The target is an ArsR/SmtB family metalloregulator, a transcription factor from the bacterium Spirosoma arboris. The site spans two mostly helical stretches and their adjoining loops. It offers basic side chains, nonpolar and aromatic surface, and exposed backbone where a loop runs into a helix.

Target sequence: MHTSRLKKSFDFQTSPRLMNPEEHQRIRAASLLKVLANPIRIQIIQLLVEEGRLNVSFIQSHLKISQALTSTYLIKMADHGLLSSSRKGKAIYYDLADPVLVDIIKLLFRLPSLY

The starting design is an 84-residue minibinder: NNSPEEAQEDYEEFMAEFDKISEEARELAKKVGDEKEHEDIYEAGKEKGEELRASGISRETRRAKLEDQLQGARELVEIYKAQQ

Backbone model:
């Protein structure tokens, strides 16, 4: 993480057939942030930060929404790389895909503007 | 206690209500910038309805699961409204 500067030079070079790596990364980051821009999905992440890996039923009970919508959110978040899933017996469990997400969410909720 | 005719009837009843709710959700999703996400959720719900029509489960269980899908669509409308 860069802690010393807010400015960064851009490299606008493109290959004849490919976007440069920095532009690809920005598009990917924006896509991931778009998935997070949903209060129920943020609630899911906060729950996983607090509790670690959880099965779908536990998550649903905390969200107090239909099983259909719970499952849809979880599947979509996993498809975008925010969550990982695993099966144990008949239950499906979800966890944050990368421990870096724990730090990101904790820092997000330290923003004074949320309060 | 589960005929092809009953499965088709349940599916048509579900789709009529699901499409109605989903049109409202789509208009709200546009206002909050979530239109693509909503279309993905809509398609997933439609696919689930088709799956339930083709399933060998009891009519009672199928109708309960279809109602759960409708409730999810209603919840999505409320979620988008809360973001206005």
């Amino acid at each position: 993480m860069h802690t010393s500067r807010l400015k960064k030079s851009f490299d606008f070079q493109t290959s004849p057939r490919l976007m440069n790596p920095e532009e690809h990364q920005r598009i990917r980051a924006a896509s991931l942030l778009k998935v997070l821009a949903n209060p129920i999905r943020i609630q899911i992440i906060q729950l996983l930060v607090e509790e670690g890996r959880l099965n779908v039923s536990f998550i649903q009970s905390h969200l107090k929404i239909s099983q259909a919508l719970t499952s849809t959110y979880l599947i979509k978040m996993a498809d975008h790389g925010l969550l990982s899933s695993s099966r144990k017996g008949k239950a499906i469990y979800y966890d944050l895909a990368d421990p870096v997400l724990v730090d990101i969410i904790k820092l997000l909720f330290r923003l004074p503007s949320l309060y | 206690n589960n005929s092809p005719e009953e499965a088709q009837e349940d599916y048509e009843e579900f789709m009529a209500e699901f499409d109605k709710i989903s049109e409202e959700a789509r208009e709200l999703a546009k206002k909050v910038g979530d239109e693509k996400e909503h279309e993905d959720i809509y398609e997933a719900g439609k696919e689930k309805g088709e799956e339930l029509r083709a399933s060998g489960i009891s009519r009672e269980t199928r109708r309960a699961k279809l109602e759960d899908q409708l409730q999810g669509a209603r919840e999505l409308v409320e979620i988008y409204k809360a973001q206005q």

Every structure and effect described here comes from computation, and none has been checked in the lab.

On the binder's helix 2, E37 and D40 form salt bridges with target R41 and K76, respectively, while binder I41 rests against target T72. On helix 3, binder D68 hydrogen-bonds to the backbone of target Q67 and A68, binder E75 engages target I65 and S66, and binder I79 nestles against target I40 and Y73.

All mutations are in the binder, and target residues are labelled as such. Each variant is compared with its parent, the best design so far.

## Variant 1: D68→M, Q69→F, G72→Q

With D68→M, Q69→F and G72→Q in helix 3, predicted affinity is far lower, and the binder cannot be placed reliably. Methionine cannot reproduce the aspartate's hydrogen bonds to the target backbone. The other mutations add bulk near target S66, A68 and L69, so crowding may contribute too.

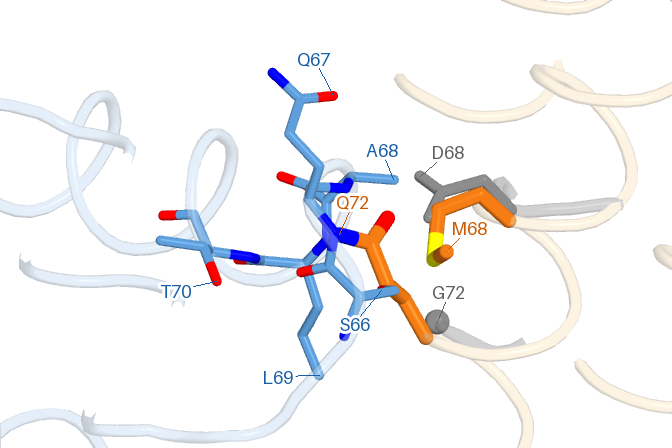
G72→Q and D68→M overlaid on the parent's pose near target S66, Q67 and A68, with old side chains gray, new ones orange and target residues blue. Only one of the repeated predictions is pictured each time, with dashes for its possible hydrogen bonds; some don't hold up in repeat predictions, and the text doesn't count them.

## Variant 2: E37→Q, E75→H, I79→Y

Combining E37→Q, E75→H and I79→Y is predicted to be strongly deleterious. No convincing complex emerges. The variant removes the charge paired with target R41, replaces the acid bonded to target S66, and puts a large ring beside target I40 and Y73. Any of these could be responsible.

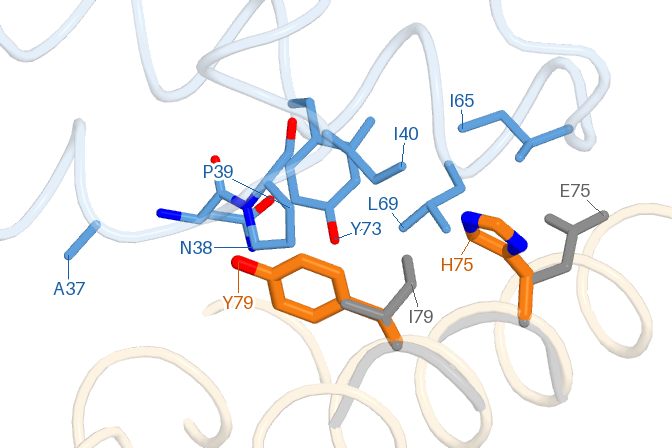
E75→H and I79→Y on the parent's pose, near target I40, I65 and Y73.

## Variant 3: D68→G

Computed binding drops sharply with D68→G alone, leaving no dependable pose. The aspartate probably caps the target helix beginning at Q67 and A68, where backbone NH groups lack partners within the helix. Glycine cannot do this, and its flexibility may also loosen the binder's own helix.

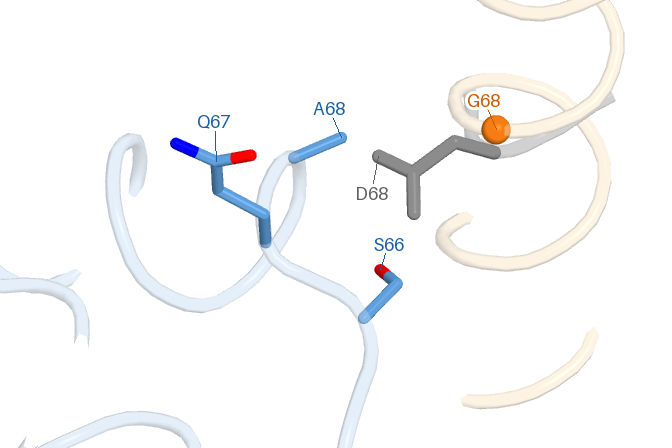
D68→G beside target S66, Q67 and A68.

## Variant 4: Q69→D, L76→N, Q83→L

The variant carrying Q69→D, L76→N and Q83→L is far inferior by the score. In the parent, Q69 leans on target A68, L76 grazes target L69 and Y73, and Q83 skims target A37 and P39. The new placement is too uncertain to interpret, though aspartate and asparagine are poor helix formers and may weaken helix 3.

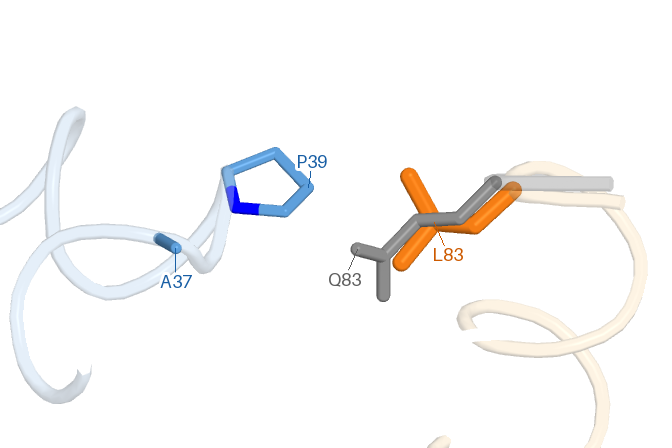
Q83→L on the parent's pose, next to target A37 and P39.

## Variant 5: G72→Q, L76→H, Q83→R

The modelled interface deteriorates badly with G72→Q, L76→H and Q83→R. All three original residues touch the target only lightly, yet the variant finds no reliable fit. Glycine may leave room for a close approach to target S66 and L69, although its replacement is never tested alone. The starting design remains the parent.

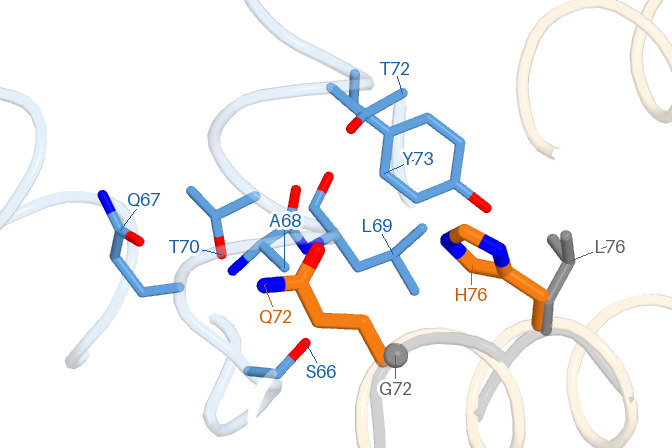
G72→Q and L76→H on the parent's pose, facing target S66, L69 and Y73.

## Variant 6: E37→D

Predicted affinity is much higher with E37→D in helix 2. The glutamate pairs only with target R41, whereas the aspartate bridges both target R41 and K76. The charge is identical, so the likely explanation is geometry: a side chain shorter by one methylene holds its carboxylate where both bases can reach it. This variant becomes the parent.

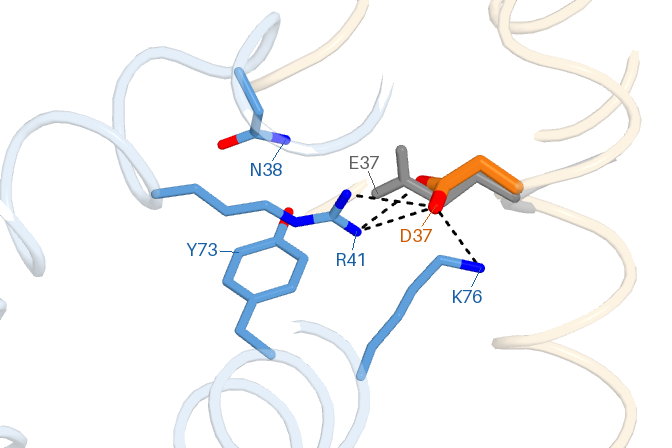
E37→D among target N38, R41, Y73 and K76.

## Variant 7: N2→D, K36→E, E43→K

Together, N2→D, K36→E and E43→K are predicted to be beneficial. Binder positions 2, in a loop, and 43, in helix 2, make no lasting target contact before or after. Position 36 goes from no stable contact to brushing target K34. An acid plausibly suits that lysine better than another lysine does, but its share of the gain is unknown. All three mutations carry forward.

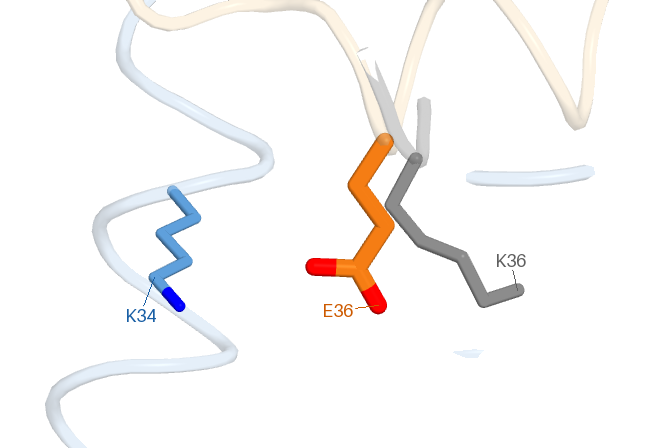
K36→E near target K34.

## Variant 8: I57→V

I57→V leaves computed binding essentially unchanged. Neither side chain makes a persistent target contact from this binder loop, which fits the neutral result. The parent stays as it is.

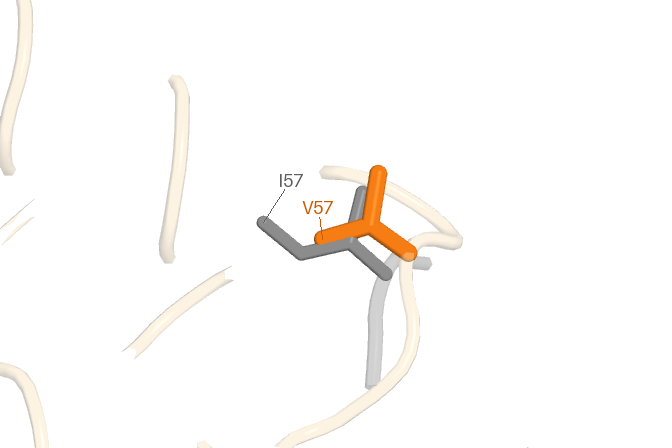
I57→V, with no target residue close enough to show.

## Variant 9: D40→E, R59→K, Q83→E

Predicted affinity is lower with D40→E, R59→K and Q83→E, and the variant is dropped. The longer acid at position 40 keeps its salt bridge to target K76, and position 59 stays out of the interface. Q83, which lies against target P39 in this parent, gives way to a glutamate that only grazes it. Either that looser packing or a less comfortable salt bridge could explain the decline.

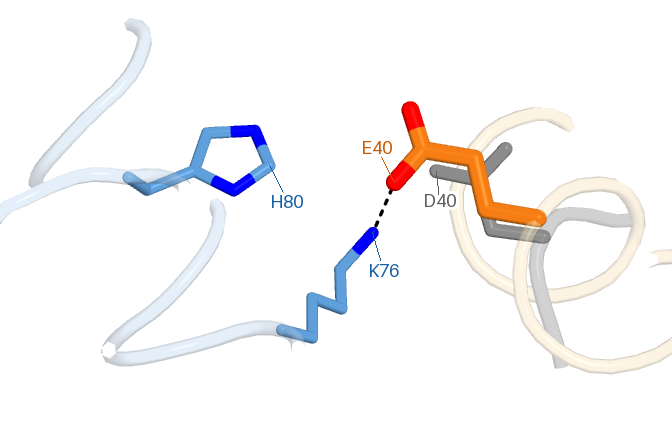
D40→E beside target K76 and H80.

## Variant 10: H38→F, I57→V, E75→D

The modelled interface improves with H38→F, I57→V and E75→D. D75 still touches target I65 and hydrogen-bonds to the backbone of target S66, but gives up the glutamate's other contacts with that serine. Meanwhile, the backbone of binder D68 gains a hydrogen bond to target S66.

The shorter acid may let helix 3 settle differently against the loop. Position 38 has no sustained target contact with either side chain but could act through the binder's fold, while I57→V is neutral alone. The credit remains uncertain, and all three mutations enter the new parent.

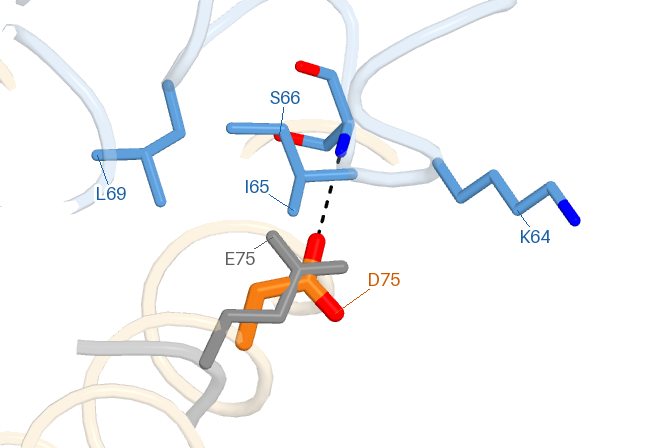
E75→D by target K64, I65, S66 and L69.

## Variant 11: A44→V

A44→V in helix 2 is predicted to be neutral. Valine sits against target T72, which alanine only just reaches. The added packing may be too small to matter, or may be offset by valine's weaker preference for helices. The parent keeps alanine.

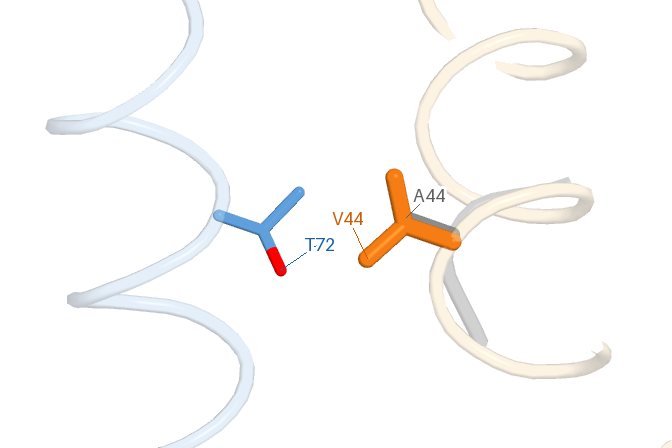
A44→V next to target T72.

## Variant 12: D37→E, D68→E, I79→L

Computed binding goes down steeply with D37→E, D68→E and I79→L. E37 keeps the salt bridge to target R41 and adds a hydrogen bond to target N38, but loses target K76. E68 no longer hydrogen-bonds to target S66, Q67 or A68, and L79 retains target I40 while losing target Y73.

Each swap preserves chemical character, so length and shape appear to matter. Variant 6 suggests that the reversal at position 37 accounts for some of the loss.

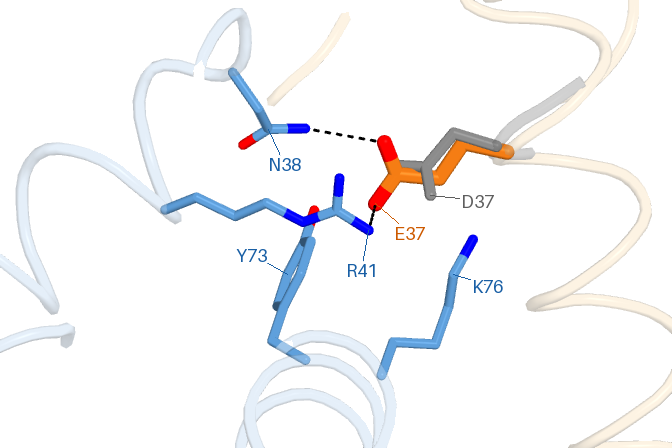
D37→E among target N38, R41, Y73 and K76.

## Variant 13: D34→G, Q69→K, D75→L

By the score, D34→G, Q69→K and D75→L make a far inferior design, with no trustworthy pose. Leucine cannot accept the hydrogen bond from the backbone of target S66. D34 only skims target A37 and N38, as Q69 does target A68, but glycine may weaken helix 2 and lysine brings positive charge toward a basic site.

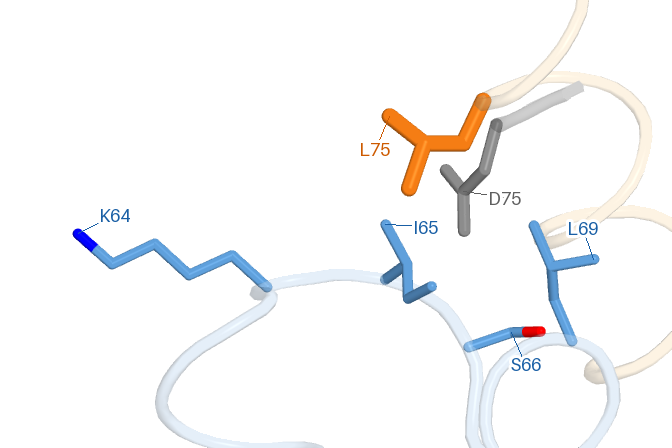
D75→L on the parent's pose, near target I65 and S66.

## Variant 14: I41→Y, G72→P, L76→R

I41→Y, G72→P and L76→R give much lower predicted affinity, and the binder's position becomes uncertain. In the parent, I41 fits against target L69 and T72, and the G72 backbone hydrogen-bonds to target S66. Tyrosine may be too large, proline probably distorts helix 3, and arginine puts a charge beside target L69 and Y73.

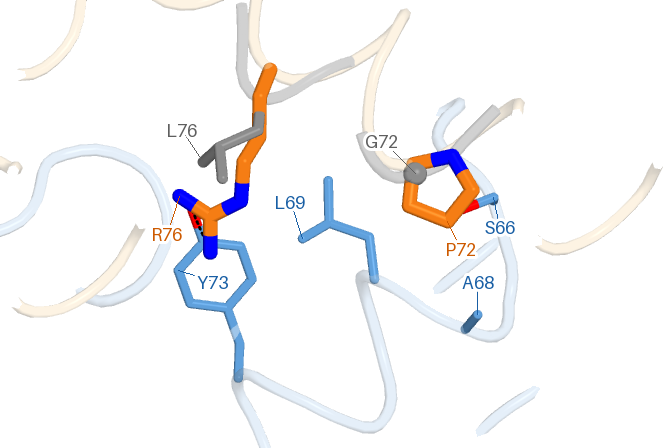
G72→P and L76→R near target S66, A68, L69 and Y73.

## Variant 15: D40→Q, I79→W, Q83→V

Introducing D40→Q, I79→W and Q83→V is predicted to be highly deleterious. The salt bridge from position 40 to target K76 becomes a hydrogen bond. W79 lies on target N38 and P39 instead of target I40 and Y73, suggesting that it outgrows the isoleucine's niche, and V83 loses touch with target P39. Binder D37 gains packing against target K76, but the backbone of binder D68 loses its bond to target S66.

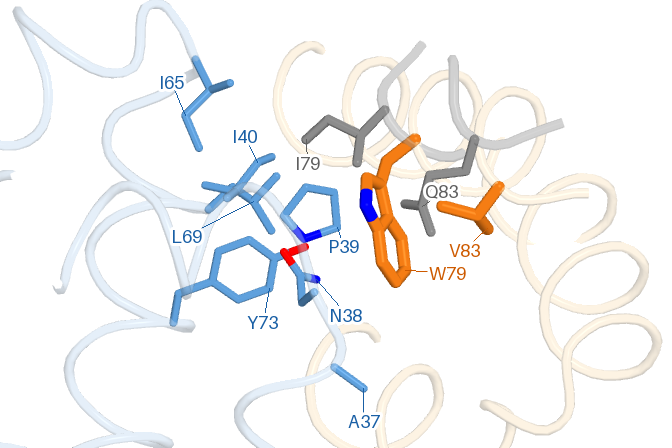
I79→W and Q83→V around target N38, P39, I40 and Y73.

## Variant 16: D75→N, L76→P, I79→R

With D75→N, L76→P and I79→R, the modelled interface deteriorates severely and no clear binding mode remains. Plausible causes include the lost charge beside target S66, a proline within helix 3, and a charged group where isoleucine meets target I40 and Y73 in the parent.

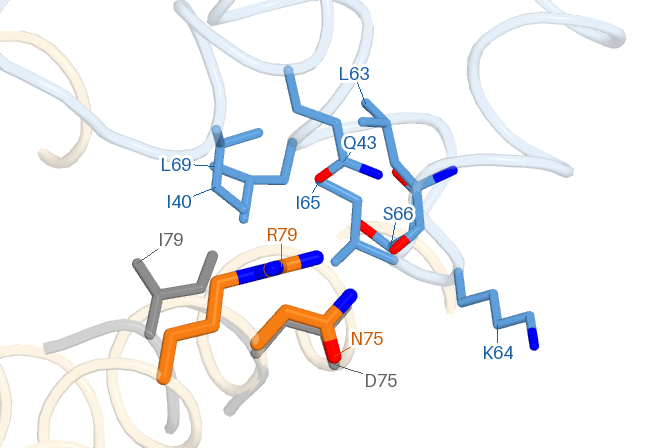
I79→R and D75→N on the parent's pose, near target I40, I65 and S66.

## Variant 17: D37→R, I41→R, L76→K

Computed binding falls far below the parent's with D37→R, I41→R and L76→K, and no credible complex forms. R37 would probably repel target R41 and K76, the aspartate's partners. The other mutations replace nonpolar side chains near target L69 with still more positive charge.

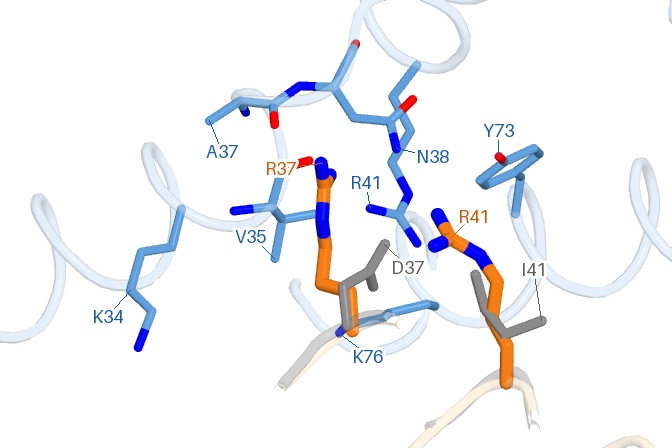
D37→R and I41→R on the parent's pose, facing target R41, Y73 and K76.

## What this target wants

The best design is variant 10, with predicted affinity far above that of the start. It carries N2→D, K36→E, E37→D, H38→F, E43→K, I57→V and E75→D, and its interface is modelled with confidence.

Final sequence: NDSPEEAQEDYEEFMAEFDKISEEARELAKKVGDEEDFEDIYKAGKEKGEELRASGVSRETRRAKLEDQLQGARDLVEIYKAQQ

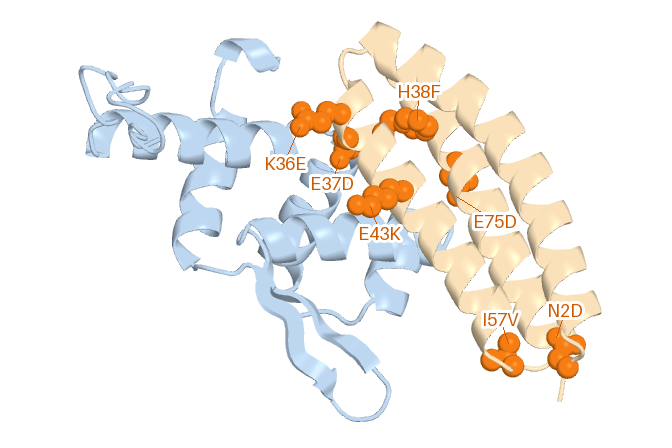
The final complex, with the target pale blue, the binder pale orange and side chains that differ from the start as orange spheres.

On helix 2, the predictions favor acids facing the target's basic residues. The clearest preference is aspartate at binder position 37, which reaches both target R41 and K76. Binder D40 also pairs with target K76, and in the final model binder E36 forms a salt bridge with target K34. Next to these acids, binder I41 provides nonpolar packing against target L69 and T72.

On helix 3, they favor short hydrogen-bond acceptors aimed at exposed backbone: binder D68 for target Q67 and A68, and, less certainly, binder D75 for target S66. Between them, binder Q71 and the small G72 also engage that serine. Farther along, the branched, nonpolar I79 fits target I40 and Y73, and binder Q83 rests on target P39.

The predictions argue against removing binder D68 or lengthening D37. Judging from combined mutations, they also disfavor positive charge facing the basic patch, bulky or charged residues at binder positions 41 and 79, and proline within helix 3.